# Fitting a minibinder to the strand edge of a PepSY domain

The exposed edge of a β-sheet poses a mixed chemical problem. Its backbone offers hydrogen bonds only to a well-aligned partner, which must also accommodate the surrounding side chains. In this target, a PepSY domain-containing protein from Pseudomonadota, the edge lies beside a helix, and charged residues flank a hydrophobic patch. All structures and binding outcomes here are computed, and none is measured in an experiment.

Target sequence: MHKTKTLLLTGILSLFSTAAFASPVPSEIYKPIGARTVKAHHQGSGEFEYEADLPSKRISIPSLAEKVIAYARSHGFQIVESKIKHDDADLKFKRGNQELDVSIEDKGHRIEYKADLDLDNH

Starting binder, 90 residues: QEAAAAELERRALRLAREDRNLQVSVRFIPATPNGPPFFRLEVYPADDDGKDGVIYYIAYNPDKIRAILANLPGKSPEEIERVVEEELAR

The binder's third strand pairs with the target's edge, I55 and Y57 making backbone hydrogen bonds to target I84 and S82. Binder R40 forms a salt bridge with target E66, while binder E81 and E85 meet the target's lysines. Each design below is made from, and compared with, the working design, meaning the best so far.

## 1. A59P

Binder A59, in the third strand, only grazes target E81. A59P yields a binder predicted to grip the target more firmly than the starting design, and it is carried forward.

The proline lightly touches target I79 and V80, and the backbone of binder P30 gains a hydrogen bond to target R73. Proline restricts backbone motion, so it may help by shaping the strand.

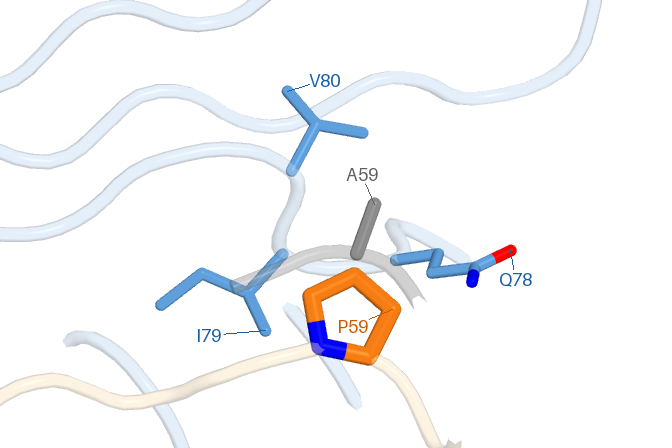
A59P near target Q78, I79 and V80, with the old side chain gray, the new one orange and target residues blue. In every panel, a dashed line is a polar contact in that particular model; the description keeps to bonds found in a majority of the models.

## 2. R40F and E85Q

Binder R40, in the second strand, pairs with target E66, and binder E85, in the third helix, with target K83. Together, these substitutions sharply reduce predicted binding and are dropped.

The model cannot place this binder reliably, so its contacts are unknown. Removing charges that support salt bridges is a plausible cause.

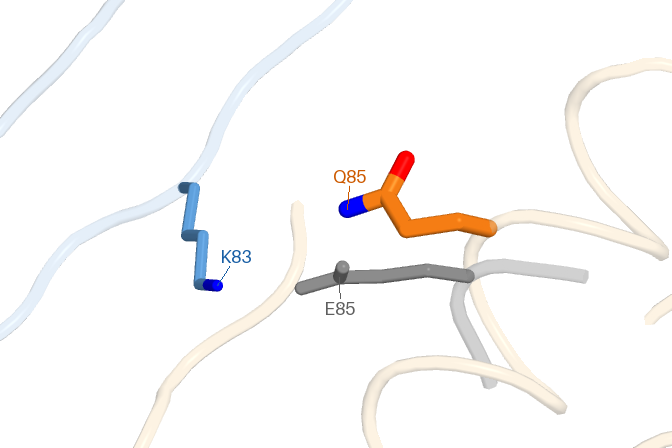
E85Q beside target K83, with the variant laid onto the earlier design's pose.

## 3. G35W and P37A

In a binder loop, the G35 backbone hydrogen-bonds to target R73, which binder P37 just brushes. Per the model, binding after these substitutions falls far below that of the working design.

The tryptophan lies against target I69, R73 and F77 through I79, while the alanine makes no lasting contact. Binder P30 and P36 lose backbone hydrogen bonds to target R73, suggesting that the large ring disturbs the loop.

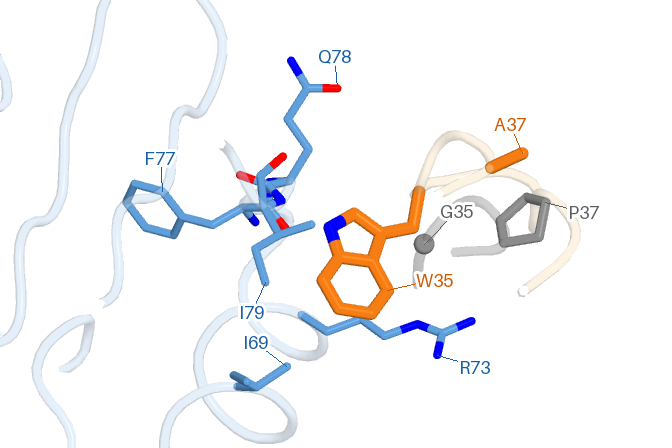
G35W and P37A with target I69, R73, F77, Q78 and I79.

## 4. Y56S and Y57H

Binder Y56 rests against target K83. Binder Y57 hydrogen-bonds to target E66 and covers the hydrophobic patch of I69, I79 and I84. The substitutions yield a binder expected to hold on far less firmly than the working design.

The serine bonds to the target S82 backbone but leaves K83. The histidine retains a bond to target E66 but misses I84. Polar contacts apparently fail to repay the lost packing.

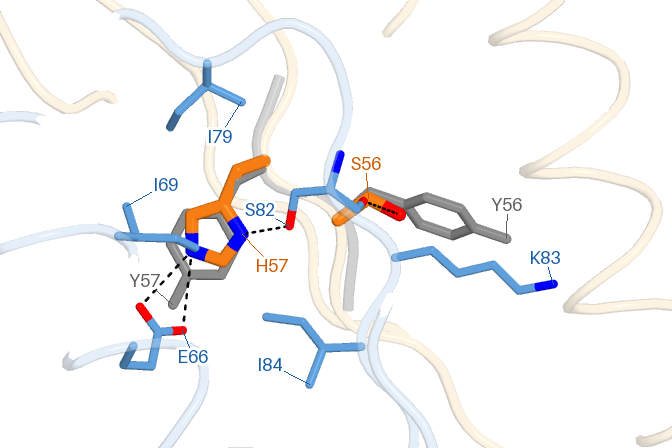
Y56S and Y57H with target E66, I69, I79, S82, K83 and I84.

## 5. N34E and K51L

Both positions sit in binder loops: N34 touches target S74, and K51 meets target H86 through packing and a backbone hydrogen bond. In this binder, the pair reduces predicted binding and is not kept.

The glutamate shifts to target R73, and the leucine stays against target H86 without the hydrogen bond. Either loop may be less well anchored.

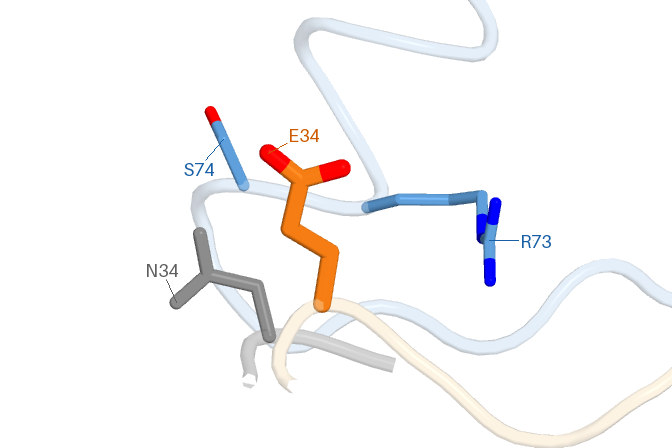
N34E with target R73 and S74.

## 6. K51Q and E85R

Binder K51 contacts target H86, and binder E85 pairs with target K83. Modelled binding after these substitutions moves steeply downward from the working design.

The glutamine preserves the contacts with target H86, but the arginine finds no stable partner, and binder R40 and Y57 lose their bonds to target E66. Charge reversal near a lysine is the likelier cause, though this pair alone cannot establish it.

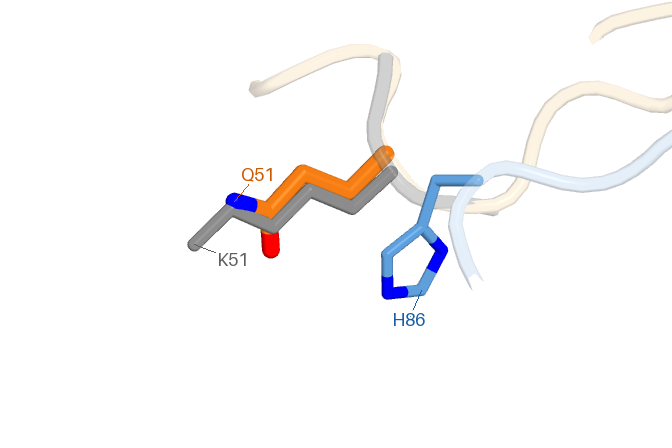
K51Q with target H86.

## 7. P37V and I55M

Binder P37 skims target R73, while binder I55 pairs with and packs against target I84. These substitutions give a much weaker predicted grip than the working design has.

The valine still skims target R73. The methionine keeps the strand pairing and also reaches target P62 and E66. The contacts do not explain the decline.

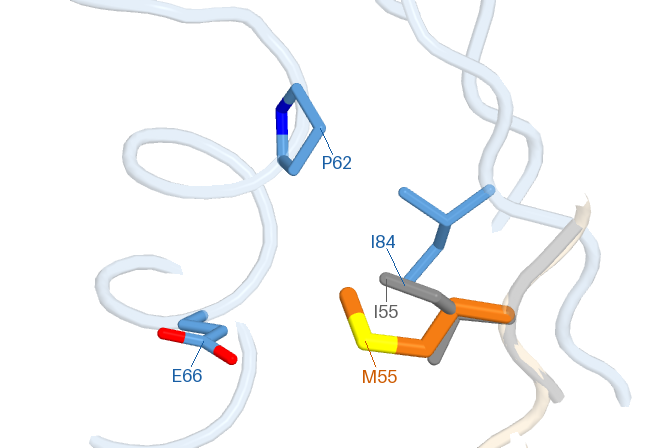
I55M with target P62, E66 and I84.

## 8. G35A and Y44A

Binder G35 bonds through its backbone to target R73, while binder Y44, in the second strand, has no persistent target contact. The pair boosts predicted binding and joins the working design.

Binder A35 now packs against target R73, and binder A44 remains out of contact. A methyl group may steady the loop without crowding it, but the credit cannot be assigned to either substitution.

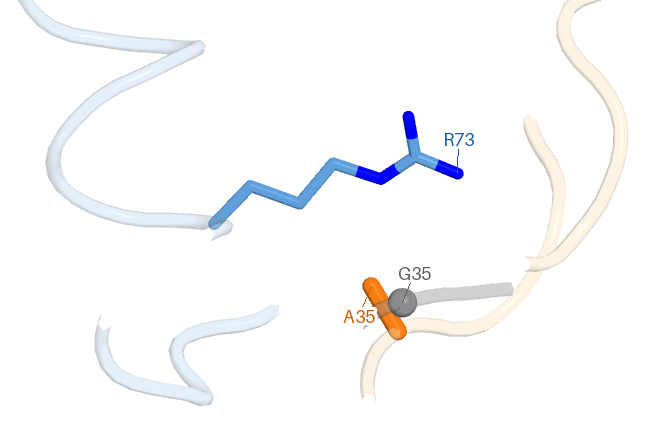
G35A with target R73.

## 9. V54D and Y57I

Binder V54 lies against target K83 and K85, and binder Y57 spans target E66 and the hydrophobic patch. Per the model, binding drops far below that of the working design.

The aspartate touches only target K85, forming no salt bridge. The isoleucine reaches neither E66 nor I84 on the target. Reduced coverage at both positions may account for the loss.

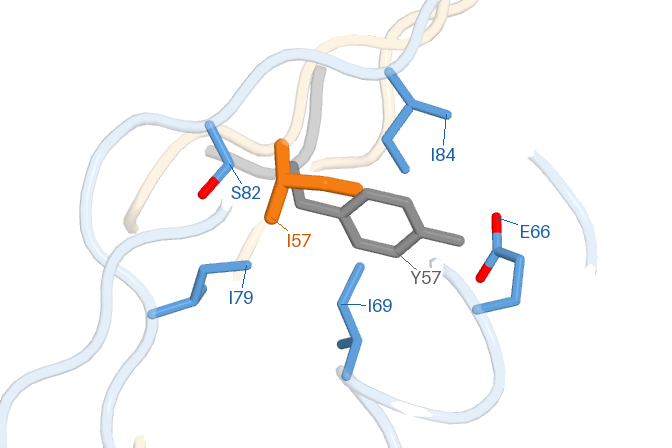
Y57I with target E66, I69, I79, S82 and I84.

## 10. R40H

Binder R40 forms the salt bridge with target E66. R40H yields a binder predicted to grip less firmly than the working design.

The histidine makes no lasting target contact, and binder Y57 also loses hold of target E66. Shorter and mostly uncharged, histidine is probably a poor stand-in for arginine opposite this carboxylate.

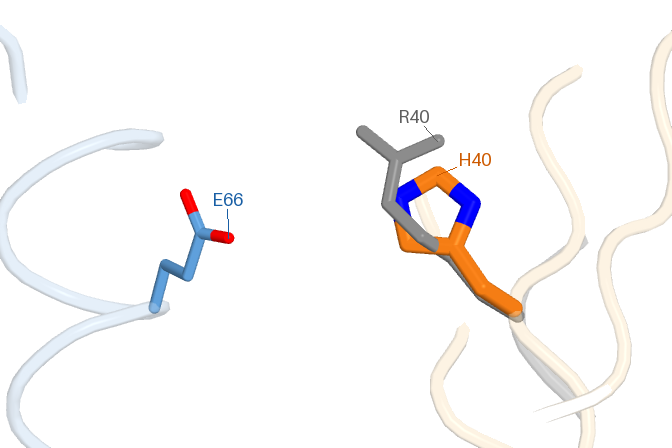
R40H with target E66.

## 11. F38W and Y57M

Binder F38, in the second strand, rests on target R73 and I79, while binder Y57 covers target E66 and the hydrophobic patch. The pair leaves predicted binding about the same and is not adopted.

The tryptophan adds contact with target I69. The methionine gives up target E66 but covers the whole patch, including I84, which histidine and isoleucine miss. That coverage may suffice, or the substitutions may offset each other.

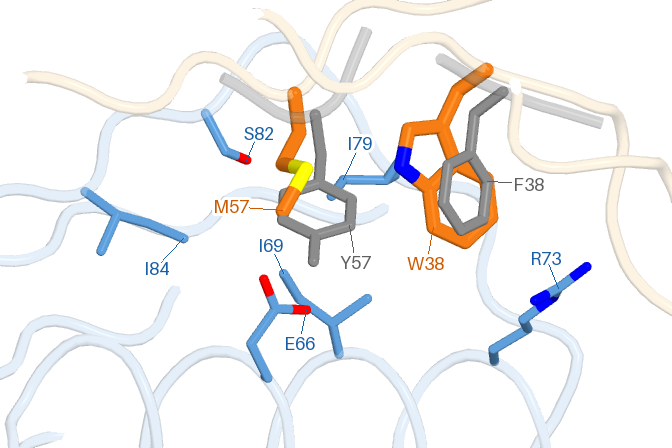
F38W and Y57M with target E66, I69, R73, I79, S82 and I84.

## 12. V54I

Binder V54 touches target K83 and K85. Computed binding after V54I moves neither clearly up nor down, so valine stays.

Isoleucine touches the same lysines. Both residues are β-branched and suit a strand, and the extra carbon seems to add little.

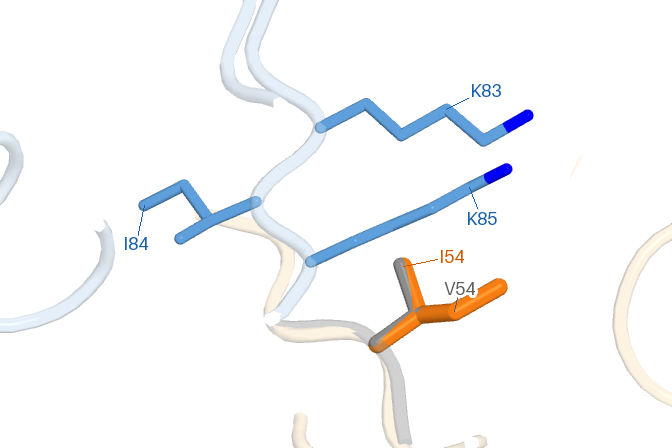
V54I with target K83, I84 and K85.

## 13. P73K

Binder P73 occupies a loop with no regular target contact. P73K yields a binder expected to grip about as firmly as the working design, which stays unchanged.

The lysine does not engage the target either, as fits a position outside the interface.

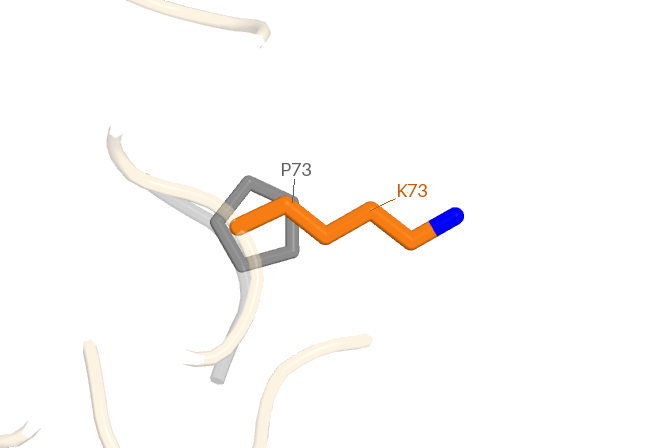
P73K, with no target residue near enough to draw.

## 14. V54W and I55Q

Binder V54 meets target K83 and K85, and binder I55 sits against target I84. In this binder, the substitutions greatly reduce predicted binding and are discarded.

The tryptophan still touches both lysines. The glutamine keeps the backbone pairing but loses the packing against target I84, and binder Y57 parts from target E66. A polar amide may suit this hydrophobic spot poorly, although the tryptophan's bulk could also contribute.

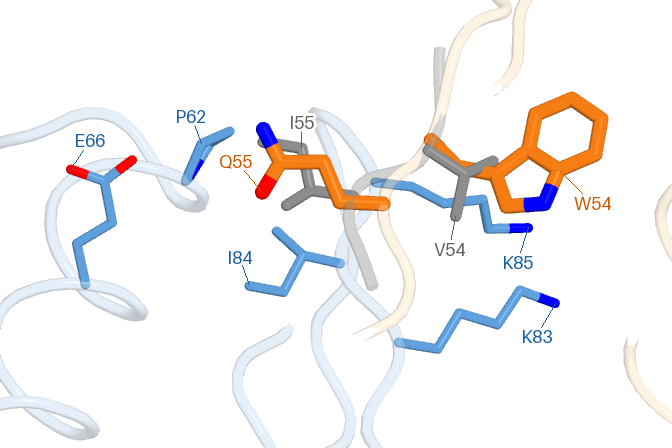
V54W and I55Q with target P62, E66, K83, I84 and K85.

## 15. E85R

Binder E85, a salt-bridge partner of target K83, now changes alone. Per the model, binding moves sharply downward relative to the working design.

The arginine has no stable target contact. Reversing the charge removes an attraction and probably adds repulsion from the target's lysines, which could also explain design 6.

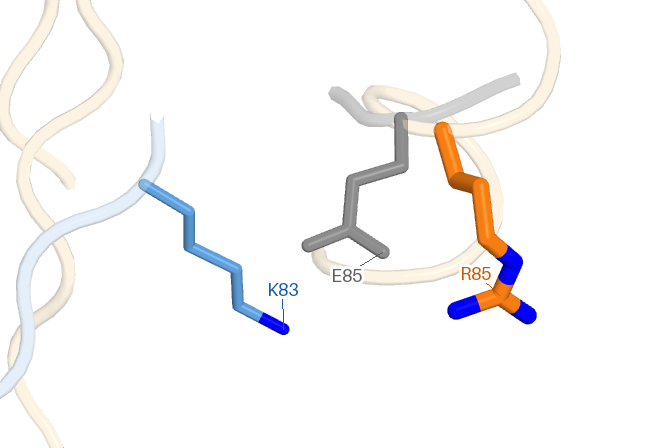
E85R with target K83.

## 16. A35W

Binder A35 nestles against target R73. A35W yields a binder with a far looser predicted grip than the working design.

The tryptophan touches target R73 and S74, but binder P30 loses its backbone hydrogen bond to that arginine. Taken with design 3, this suggests that the loop handles a bulky ring poorly here.

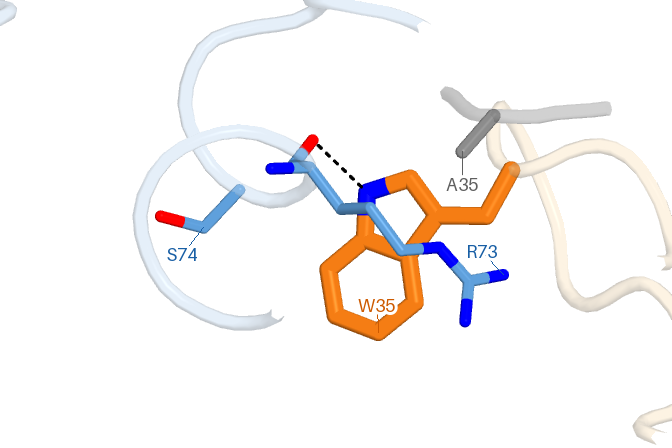
A35W with target R73 and S74.

## 17. I55V

Binder I55 meets target I84 through both backbone pairing and packing. I55V reduces predicted binding, so isoleucine stays.

Valine preserves the pairing but loses the packing, probably because it is a carbon shorter. Since the longer methionine also appears in a poorer design, shape may matter as well as reach.

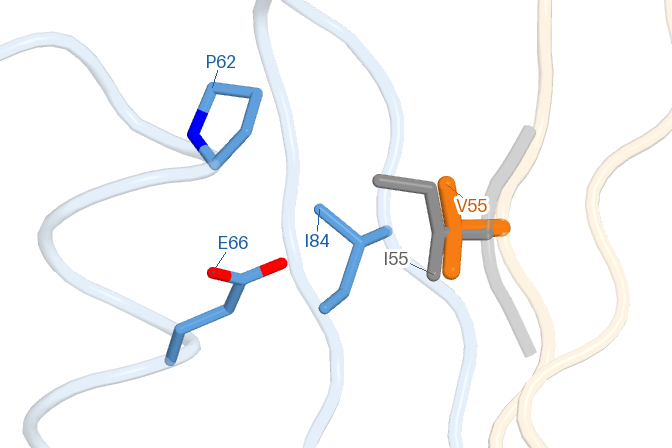
I55V with target P62, E66 and I84.

## 18. P36G and F38I

Binder P36 lies against target Q78, and binder F38 against target R73 and I79. Modelled binding after these substitutions moves upward, and both enter the working design.

The glycine backbone hydrogen-bonds to target R73 and Q78, while the isoleucine touches only R73. Binder N34 gains contacts with target S74 and Q78, although binder P30 loses its bond to target R73. A more flexible loop may settle closer to the target, but neither substitution is tested alone.

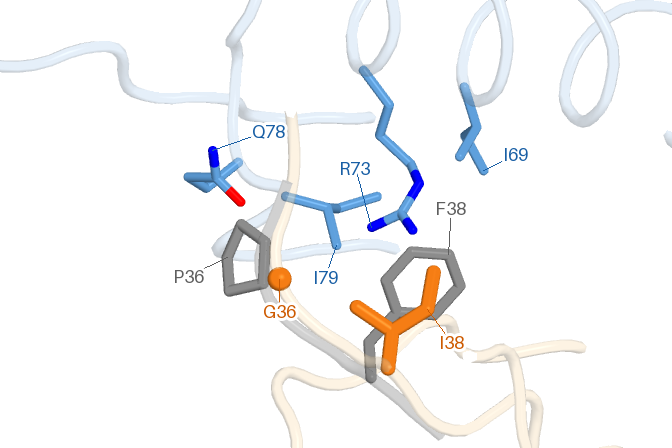
P36G and F38I with target I69, R73, Q78 and I79.

## What this target wants from a binder

Design 18 is the best overall, carrying G35A, P36G, F38I, Y44A and A59P. It is predicted to bind far better than the start, and its interface is modelled with confidence.

Final sequence: QEAAAAELERRALRLAREDRNLQVSVRFIPATPNAGPIFRLEVAPADDDGKDGVIYYIPYNPDKIRAILANLPGKSPEEIERVVEEELAR

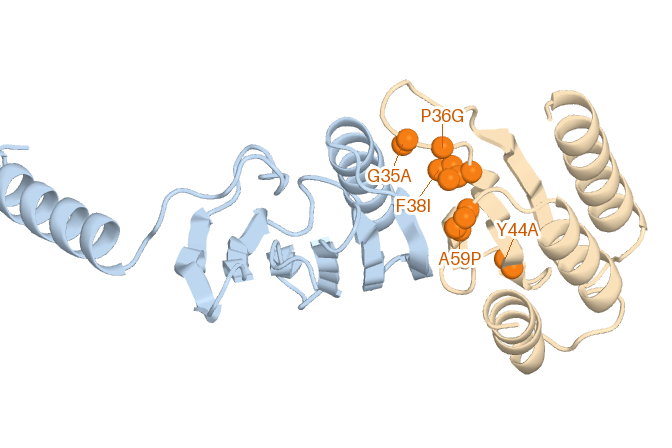
The final complex, with the target pale blue, the binder pale orange and side chains that differ from the start as orange spheres.

The predictions favor a binder strand that pairs with the target's edge and covers the adjacent hydrophobic patch. Isoleucine suits binder position 55, and valine or isoleucine suits 54, while Y56 rests on target K83. Binder position 57 appears to need enough reach to cover target I69, I79 and I84, as tyrosine does, or methionine alongside F38W.

They also favor complementary charges: arginine at binder position 40 opposite target E66, and glutamate at binder position 85 opposite target K83. Binder E81 pairs with target K83 and K85, though it is never varied. Around target R73 and Q78, the preferred binder has a loop of small residues, A35 and G36, with backbone groups free to hydrogen-bond, together with I38 and P59 in the strands.

The predictions argue against tryptophan at binder position 35, shortening I55, giving up the charge at 40 or reversing it at 85. Designs that trade the pairing strand's packing for polar side chains also fare poorly, and added contacts alone do not ensure stronger predicted binding.